# Design review: a minibinder for a bacterial phytanoyl-CoA dioxygenase

The target is a bacterial phytanoyl-CoA dioxygenase, or possibly one domain of it. The site spans several β-strands and the helices and loops beside them.

Target sequence: MLARTVTAHSSAQALHADFREQDGWPMVGFIIMVDDFRADNGATRFVPGSHFWPHAPADVMQNPTADYEGQVLAMGRAGSIIIYNGSIWHGHTANITGRPRRSVQGAYIRRDAQAGFDHAARIGPATLSRIGSLAKYLLALPACYARTHNH

Starting binder, 72 residues: DDDDDDIDEIMDRIIQAIKNGAVIVIRPDDGDDDMRLWVFDDNDDGPEIYDFDFEQFIIFLASLLEYIFTRR

The predicted pose of the binder on its target:
Amino acid sequence: MLARTVTAHSSAQALHADFREQDGWPMVGFIIMVDDFRADNGATRFVPGSHFWPHAPADVMQNPTADYEGQVLAMGRAGSIIIYNGSIWHGHTANITGRPRRSVQGAYIRRDAQAGFDHAARIGPATLSRIGSLAKYLLALPACYARTHNH
Amino acid sequence: DDDDDDIDEIMDRIIQAIKNGAVIVIRPDDGDDDMRLWVFDDNDDGPEIYDFDFEQFIIFLASLLEYIFTRR
Repeated sequence: MLARTVTAHSSAQALHADFREQDGWPMVGFIIMVDDFRADNGATRFVPGSHFWPHAPADVMQNPTADYEGQVLAMGRAGSIIIYNGSIWHGHTANITGRPRRSVQGAYIRRDAQAGFDHAARIGPATLSRIGSLAKYLLALPACYARTHNH
Repeated sequence: DDDDDDIDEIMDRIIQAIKNGAVIVIRPDDGDDDMRLWVFDDNDDGPEIYDFDFEQFIIFLASLLEYIFTRR
């Protein structure tokens, strides 16, 4: 699991997928909203169904940081959770506000079960106070974190 | 006639949606144990919405993790 912050005034992340293999590698990613996710503060965008596509975002987008027609912006209050297939295209959007947008991110994948780490001990009291019982339960499970982003 | 969808069928449907590239946003209700699951897939009909209580959601998470760790 990884604490992730979209810093103030940062530009959009390029669309990407966590996996580059075909669908024989089940991976489920999750994002716990430590701060509210809004349209203006770097909420994560997703392209549902893109895991079947034969191309990467850079193959069809002149600029993979640009908005993609059909993307979904995942918004919610602090304590909300996103669950997604690790093979779909995603990335945070621009944070045009003067404040950071914080999250905890991780994944459950079969290959990484042997390398699992308990990341709950890394989460500070201030972050724990902003997330609900469900997110804390998820963090307490035997977590398998994969660094499968980008080669 | 009755609603034929039981909670186990709904949970399985959501797990299959995730496998097929849907994104789930789970938003807790204010001050409640209840939560609302928004399922965004690639169709034009807008998201499907489900209401779970806390116990149902814990069962859903357990089912999802079982799918990940035991499926081949």

At the start, the binder's first strand pairs with the backbone of target I81 and I83. Its second helix lies across target V28, Y108, L134, Y137 and L141, while target R77 and R110 flank the site. All structures and binding effects here come from computation, not measurement.

Each candidate makes swaps in the reference, the best design so far. Swapped residues always belong to the binder.

## 1. F57→K + I58→V

In the second helix, F57 rests on target L134 and I58 on target Y137. With these swaps in place, the binder is predicted to bind worse.

K57 only grazes target L128 and S133, and V58 finds no lasting partner. The binder shifts, and its M35 and F54 also leave target L134. This patch probably needs bulky nonpolar cover, though either swap could be responsible.

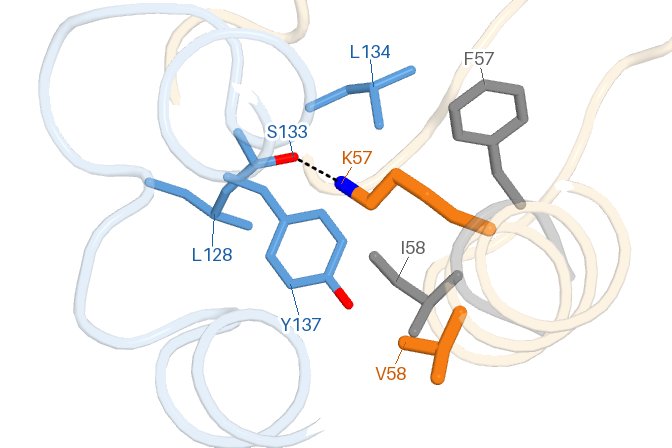
F57→K + I58→V near target L128, S133, L134 and Y137, with old side chains gray, new ones orange and target residues blue. Here and below, any dashes link polar atoms that lie close in one sampled model; a bond that most other predictions lack is treated as absent in the text.

## 2. L61→E + F69→I

L61 lies against target Y137, and the backbone of F69 hydrogen-bonds to target R110. With this pair, the binder ends up binding worse in the prediction.

E61 meets target L141, while I69 loses the hydrogen bond and merely brushes target W25. A carboxylate against leucine may pay for shedding water without gaining a partner, but the lost aromatic ring could also matter.

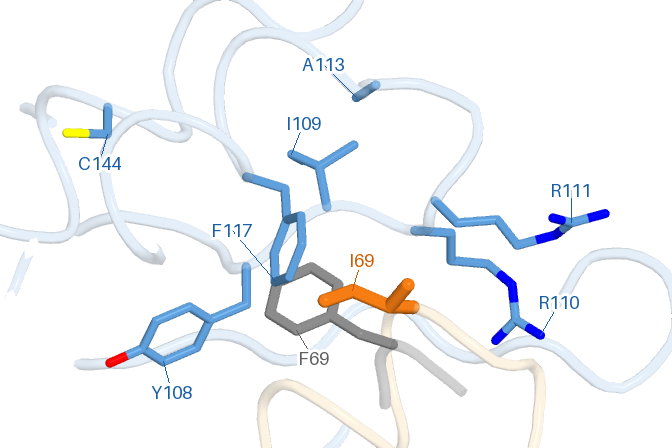
F69→I with target Y108, I109, R110 and A113.

## 3. I24→V + I26→M

I24 and I26 pair with the backbone of target I83 and I81, respectively, and pack against that same strand. Judged against the reference, the modelled hold is neither firmer nor looser, and the swaps are not kept.

The backbone pairing survives. Both side chains give up target I83, but M26 keeps target I81 and reaches target L134. These positions seem to tolerate modest changes in nonpolar shape.

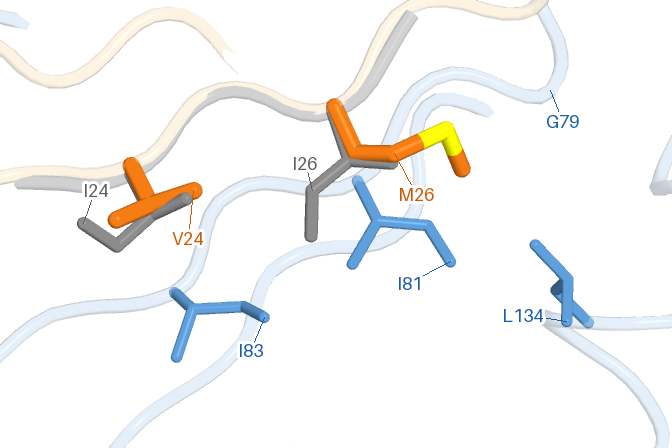
I24→V + I26→M with target G79, I81, I83 and L134.

## 4. K19→R + L64→K

The backbone of K19 bonds to target H51 and N85, while L64 sits on target I83. The variant looks like a worse binder than the reference in the model.

R19 keeps those bonds and adds packing on target W25. K64 has no stable contact, the pose moves, and binder I26 loses its packing on target I81 and I83. Putting a charge where leucine met isoleucine is the likelier cause, although it is not tested alone.

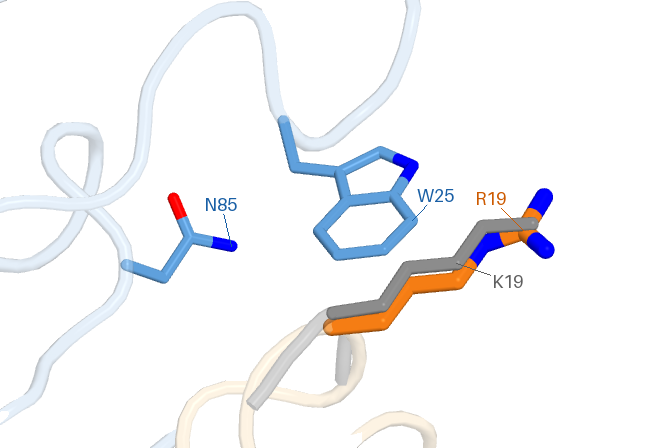
K19→R with target W25 and N85.

## 5. V25→Y + R27→F

On the first strand, V25 touches target A74 and R27 hydrogen-bonds to the backbone of target M75. With both aromatics in place, the binder is expected to bind far worse.

No reliable pose emerges, so the new contacts are unknown. One possibility is that the rings are too bulky to let the paired strands sit together.

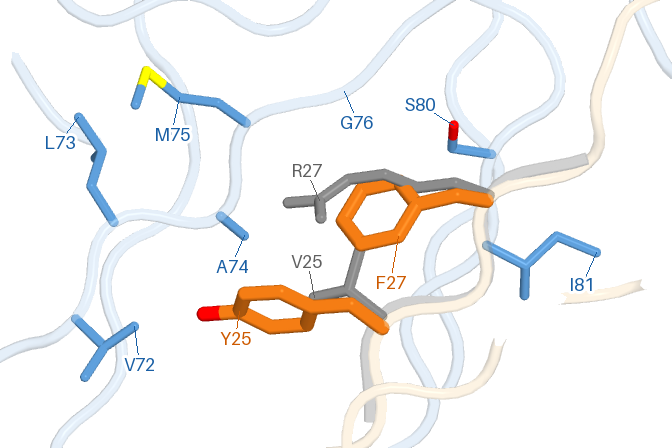
V25→Y + R27→F with target V72, A74, M75 and S80.

## 6. N20→V + R71→K

N20 skims target G49, H51 and F52, and the backbone of R71 bonds to target R110. After these swaps, predicted binding ends up far worse.

V20 is just as peripheral, and K71 makes no persistent contact. Binder K19 loses its bond to target N85, and binder D42 leaves target P48. These small changes do not readily explain so large a drop.

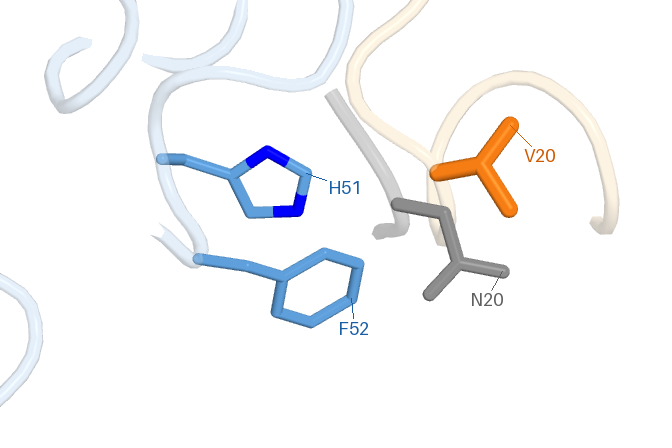
N20→V with target H51 and F52.

## 7. G21→R + F54→H

G21, in the loop before the first strand, bonds backbone to backbone with target G49. F54 covers target L134. Against the reference, the variant's computed hold is far looser.

The binder can no longer be placed with confidence. Glycine may allow a turn that arginine cannot easily adopt, and histidine is a more polar partner for leucine. Either change could account for the loss.

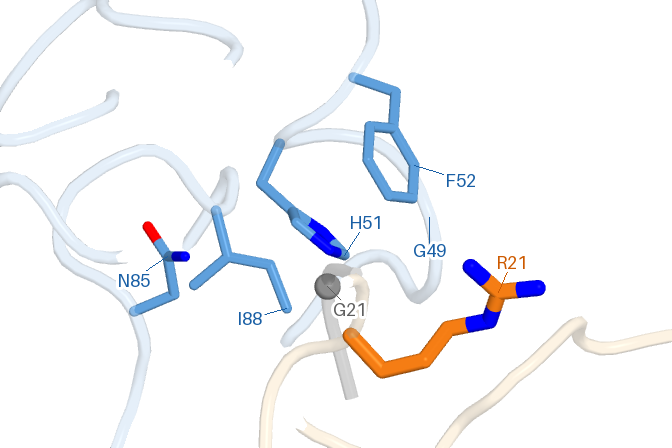
G21→R with target G49, H51, F52, N85 and I88.

## 8. I18→T + F69→Y

I18 and F69 bond through their backbones to target N85 and R110, respectively. This variant looks like a weaker predicted binder than the reference.

Those bonds disappear. T18 settles against target W25, Y69 scarcely reaches target Y108 and I109, and binder I24 stops packing on target I83. The added hydroxyls may change how the helix ends sit, but their effects cannot be separated.

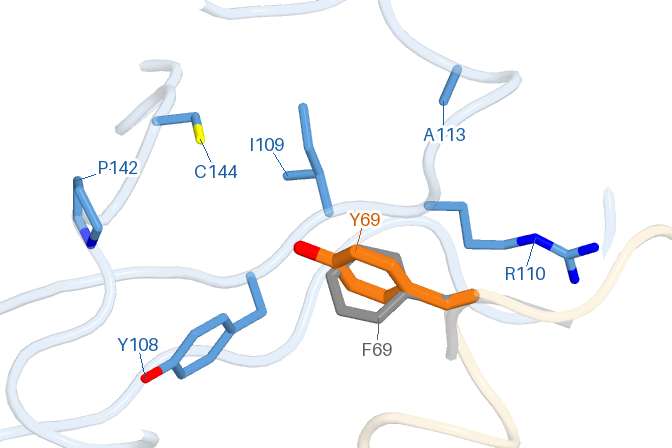
F69→Y with target Y108, I109, R110 and A113.

## 9. I24→E + F69→I

I24 both pairs with and packs against target I83, while F69 has its backbone bond to target R110. With these swaps in place, modelled binding is far worse.

There is no dependable pose to inspect. Valine is tolerated at binder position 24, so a charge beside the target's nonpolar strand is a plausible cause. F69→I also appears in candidate 2 and may contribute.

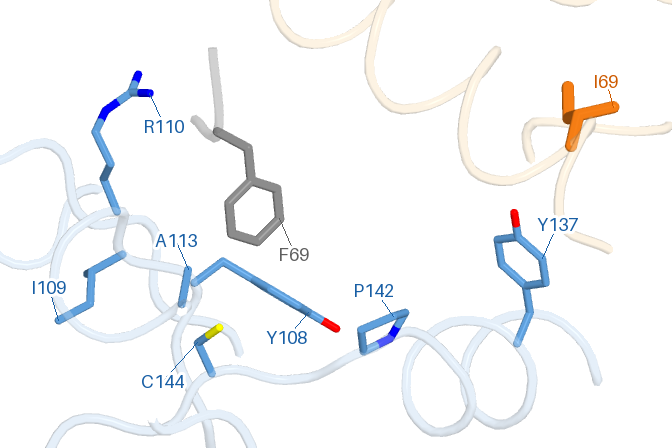
F69→I laid onto the reference pose, with target Y108, I109, R110 and A113.

## 10. R27→E + R72→N

R27 bonds to the backbone of target M75, and R72 sits near the like charge of target R110. With both arginines replaced, the binder ends up with better predicted binding. This candidate becomes the reference.

E27 lies against target R77 and forms a salt bridge with it. N72 only brushes target W25, and the close approach of like charges is gone. Both swaps plausibly suit a site flanked by arginines, so neither gets sole credit.

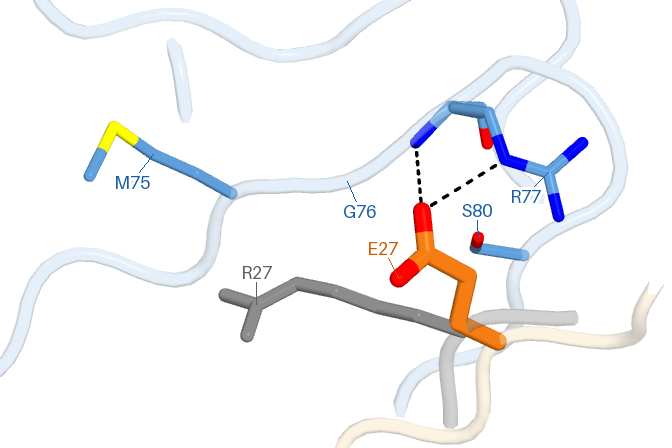
R27→E with target M75, G76, R77 and S80.

## 11. V23→R + I24→D

V23 nestles against target F46 and Y84, and I24 pairs with the backbone of target I83. Judged against the new reference, the predicted hold is far looser.

No trustworthy pose is found. As in candidate 9, charge enters a nonpolar stretch of the strand and probably disrupts pairing. Aspartate is also a poor strand former.

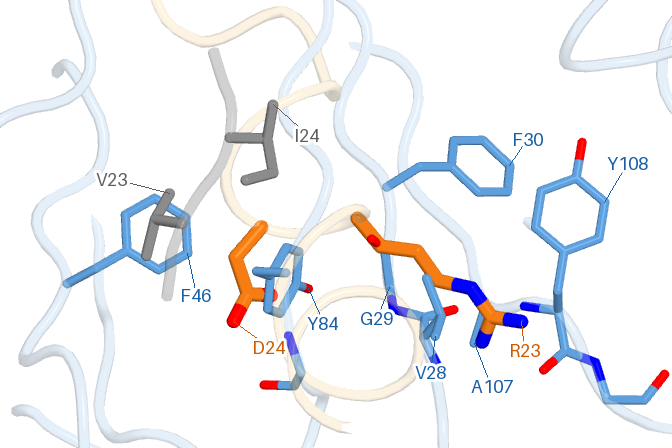
V23→R + I24→D laid onto the reference pose, with target V28, F46, Y84 and N85.

## 12. L61→G + I68→L

In the current reference, L61 contacts target Y137, L138 and L141, and I68 contacts target V28. The variant looks like a better binder in the model and becomes the reference.

G61 hardly touches target L141, while L68 spreads across target V28, Y108 and I109. Binder F57 gains target Y137 and L138, and binder L64 gains target V28. Some contacts lapse, including binder L65 on target Y108 and the bond from binder K19 to target N85.

Glycine usually destabilizes a helix, but removing a side chain here may let its neighbours settle closer. Alternatively, L68 may fit well enough to outweigh a cost from G61.

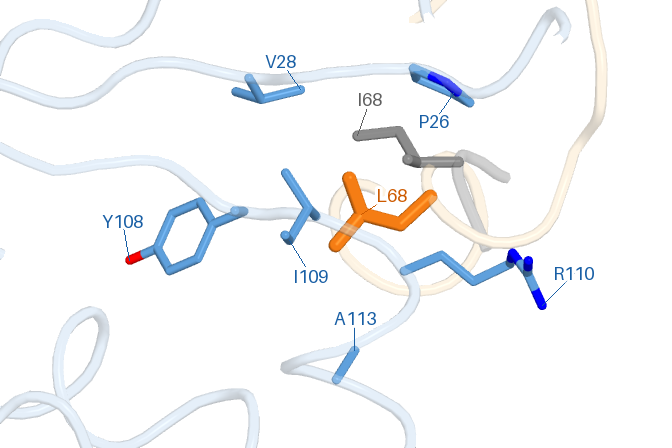
I68→L with target P26, V28, Y108 and I109.

## 13. K19→H + L65→V

The backbone of K19 bonds to target H51, and L65 rests on target L141 and Y145. With these swaps in place, the binder is expected to bind about the same, so the reference stands.

H19 and V65 keep those partners. Elsewhere, gains such as binder I24 and F60 on target I83 appear to offset losses such as the bond from binder I18 to target N85. A smaller nonpolar residue seems sufficient at binder position 65.

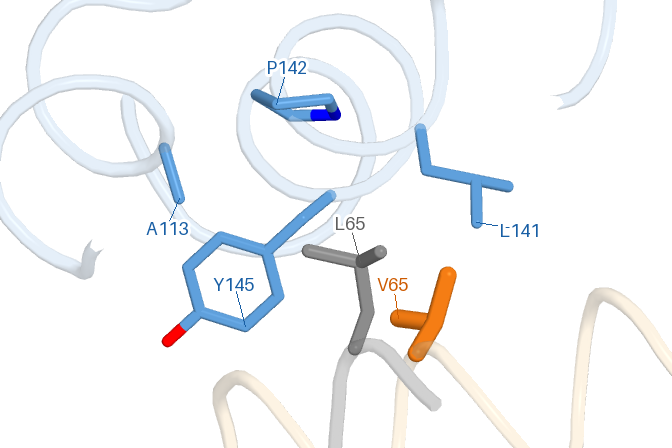
L65→V with target A113, L141, P142 and Y145.

## 14. D32→F + E66→A

D32 hydrogen-bonds to the backbone of target S133, while E66 only grazes target Y145. Without these acids, the binder ends up with worse computed binding.

F32 leans on target G132, and A66 has no consistent contact. Packing on target I83 increases, but binder V23, L68 and F69 lose target Y84, I109 and Y145, respectively. Phenylalanine cannot replace aspartate's hydrogen bond, which may help to position the loop.

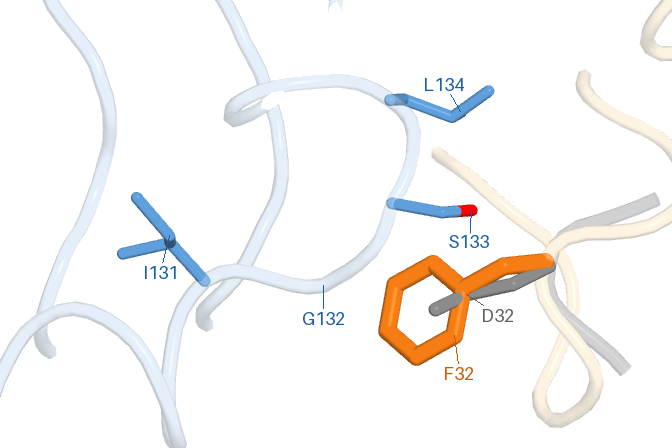
D32→F with target I131, G132, S133 and L134.

## 15. I18→R + I26→F

The backbone of I18 bonds to target N85, and I26 pairs with and rests on target I81. Compared with the reference, the modelled hold is far looser.

The complex has no convincing pose. Flexible methionine is tolerated at binder position 26, but a rigid ring may crowd the strand. Position 18 may also prefer a nonpolar residue, which would fit candidate 8.

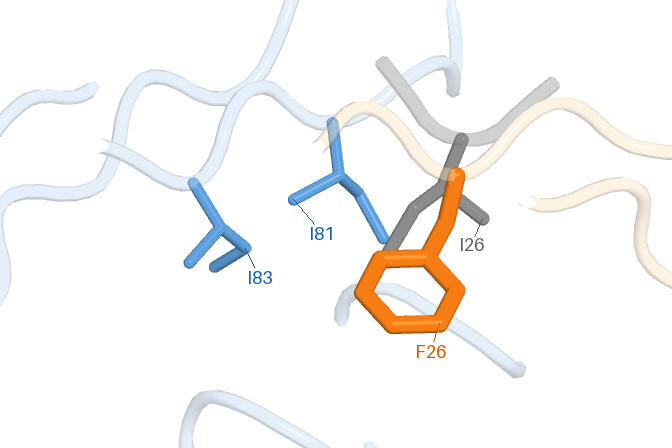
I26→F laid onto the reference pose, with target I81 and I83.

## 16. K19→R + F54→K

K19 bonds through its backbone to target H51, and F54 lies on target L134. In the prediction, this variant looks like a far worse binder than the reference.

R19 bonds to target H51 and N85, but K54 leaves target L134 and barely reaches target S133. Binder P28 also loses target L134, and binder I18 and D32 lose their hydrogen bonds. Together with candidate 7, this suggests that position 54 needs a nonpolar side chain, although K19→R is never tested alone.

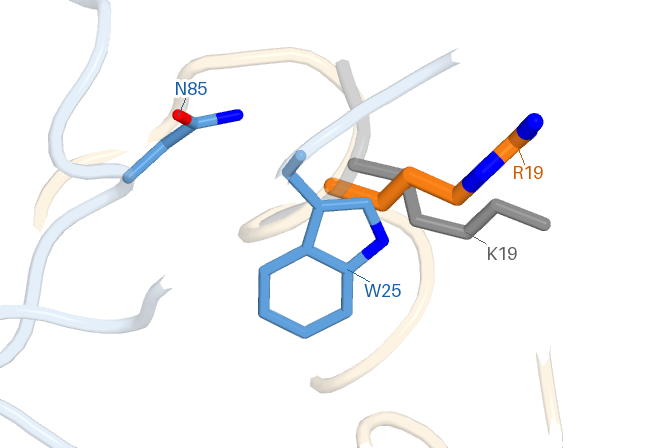
K19→R with target W25 and N85.

## The resulting design and what the target wants

Candidate 12 is the best design overall, carrying R27→E + L61→G + I68→L + R72→N. It is predicted to bind better than the start, and its interface is modelled with confidence.

Final binder: DDDDDDIDEIMDRIIQAIKNGAVIVIEPDDGDDDMRLWVFDDNDDGPEIYDFDFEQFIIFGASLLEYLFTRN

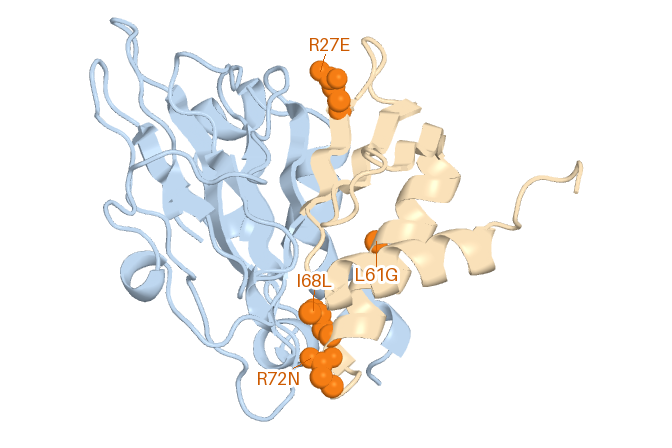
The whole final complex, with the target pale blue, the binder pale orange and side chains that differ from the start as orange spheres.

The predictions favor a binder strand that pairs with target I81 and I83 and carries aliphatic side chains at positions 23 to 26. Valine at 24 and methionine at 26 are tolerated together. Glycine at binder position 21 leads into this strand, and acids follow it: binder E27 and D30 meet target R77, and binder D32 meets the backbone of target S133.

Along the second helix, they favor a nonpolar face. Binder F54, F57 and I58 cover the patch around target L134 and Y137, while binder L64 and L68 cover target V28 and Y108. Leucine or valine serves at binder position 65, and glycine is accepted at 61 alongside L68. At the binder's end, F69, R71 and a neutral residue at 72 are the best-supported choices.

The predictions argue against charge at binder positions 23, 24 and 64, aromatic rings at 25 to 27, and polar replacements at 18, 54 and 57. Positive charge near target R77 or R110 also appears unfavorable. Every candidate changes two residues, so each single-position preference remains an inference.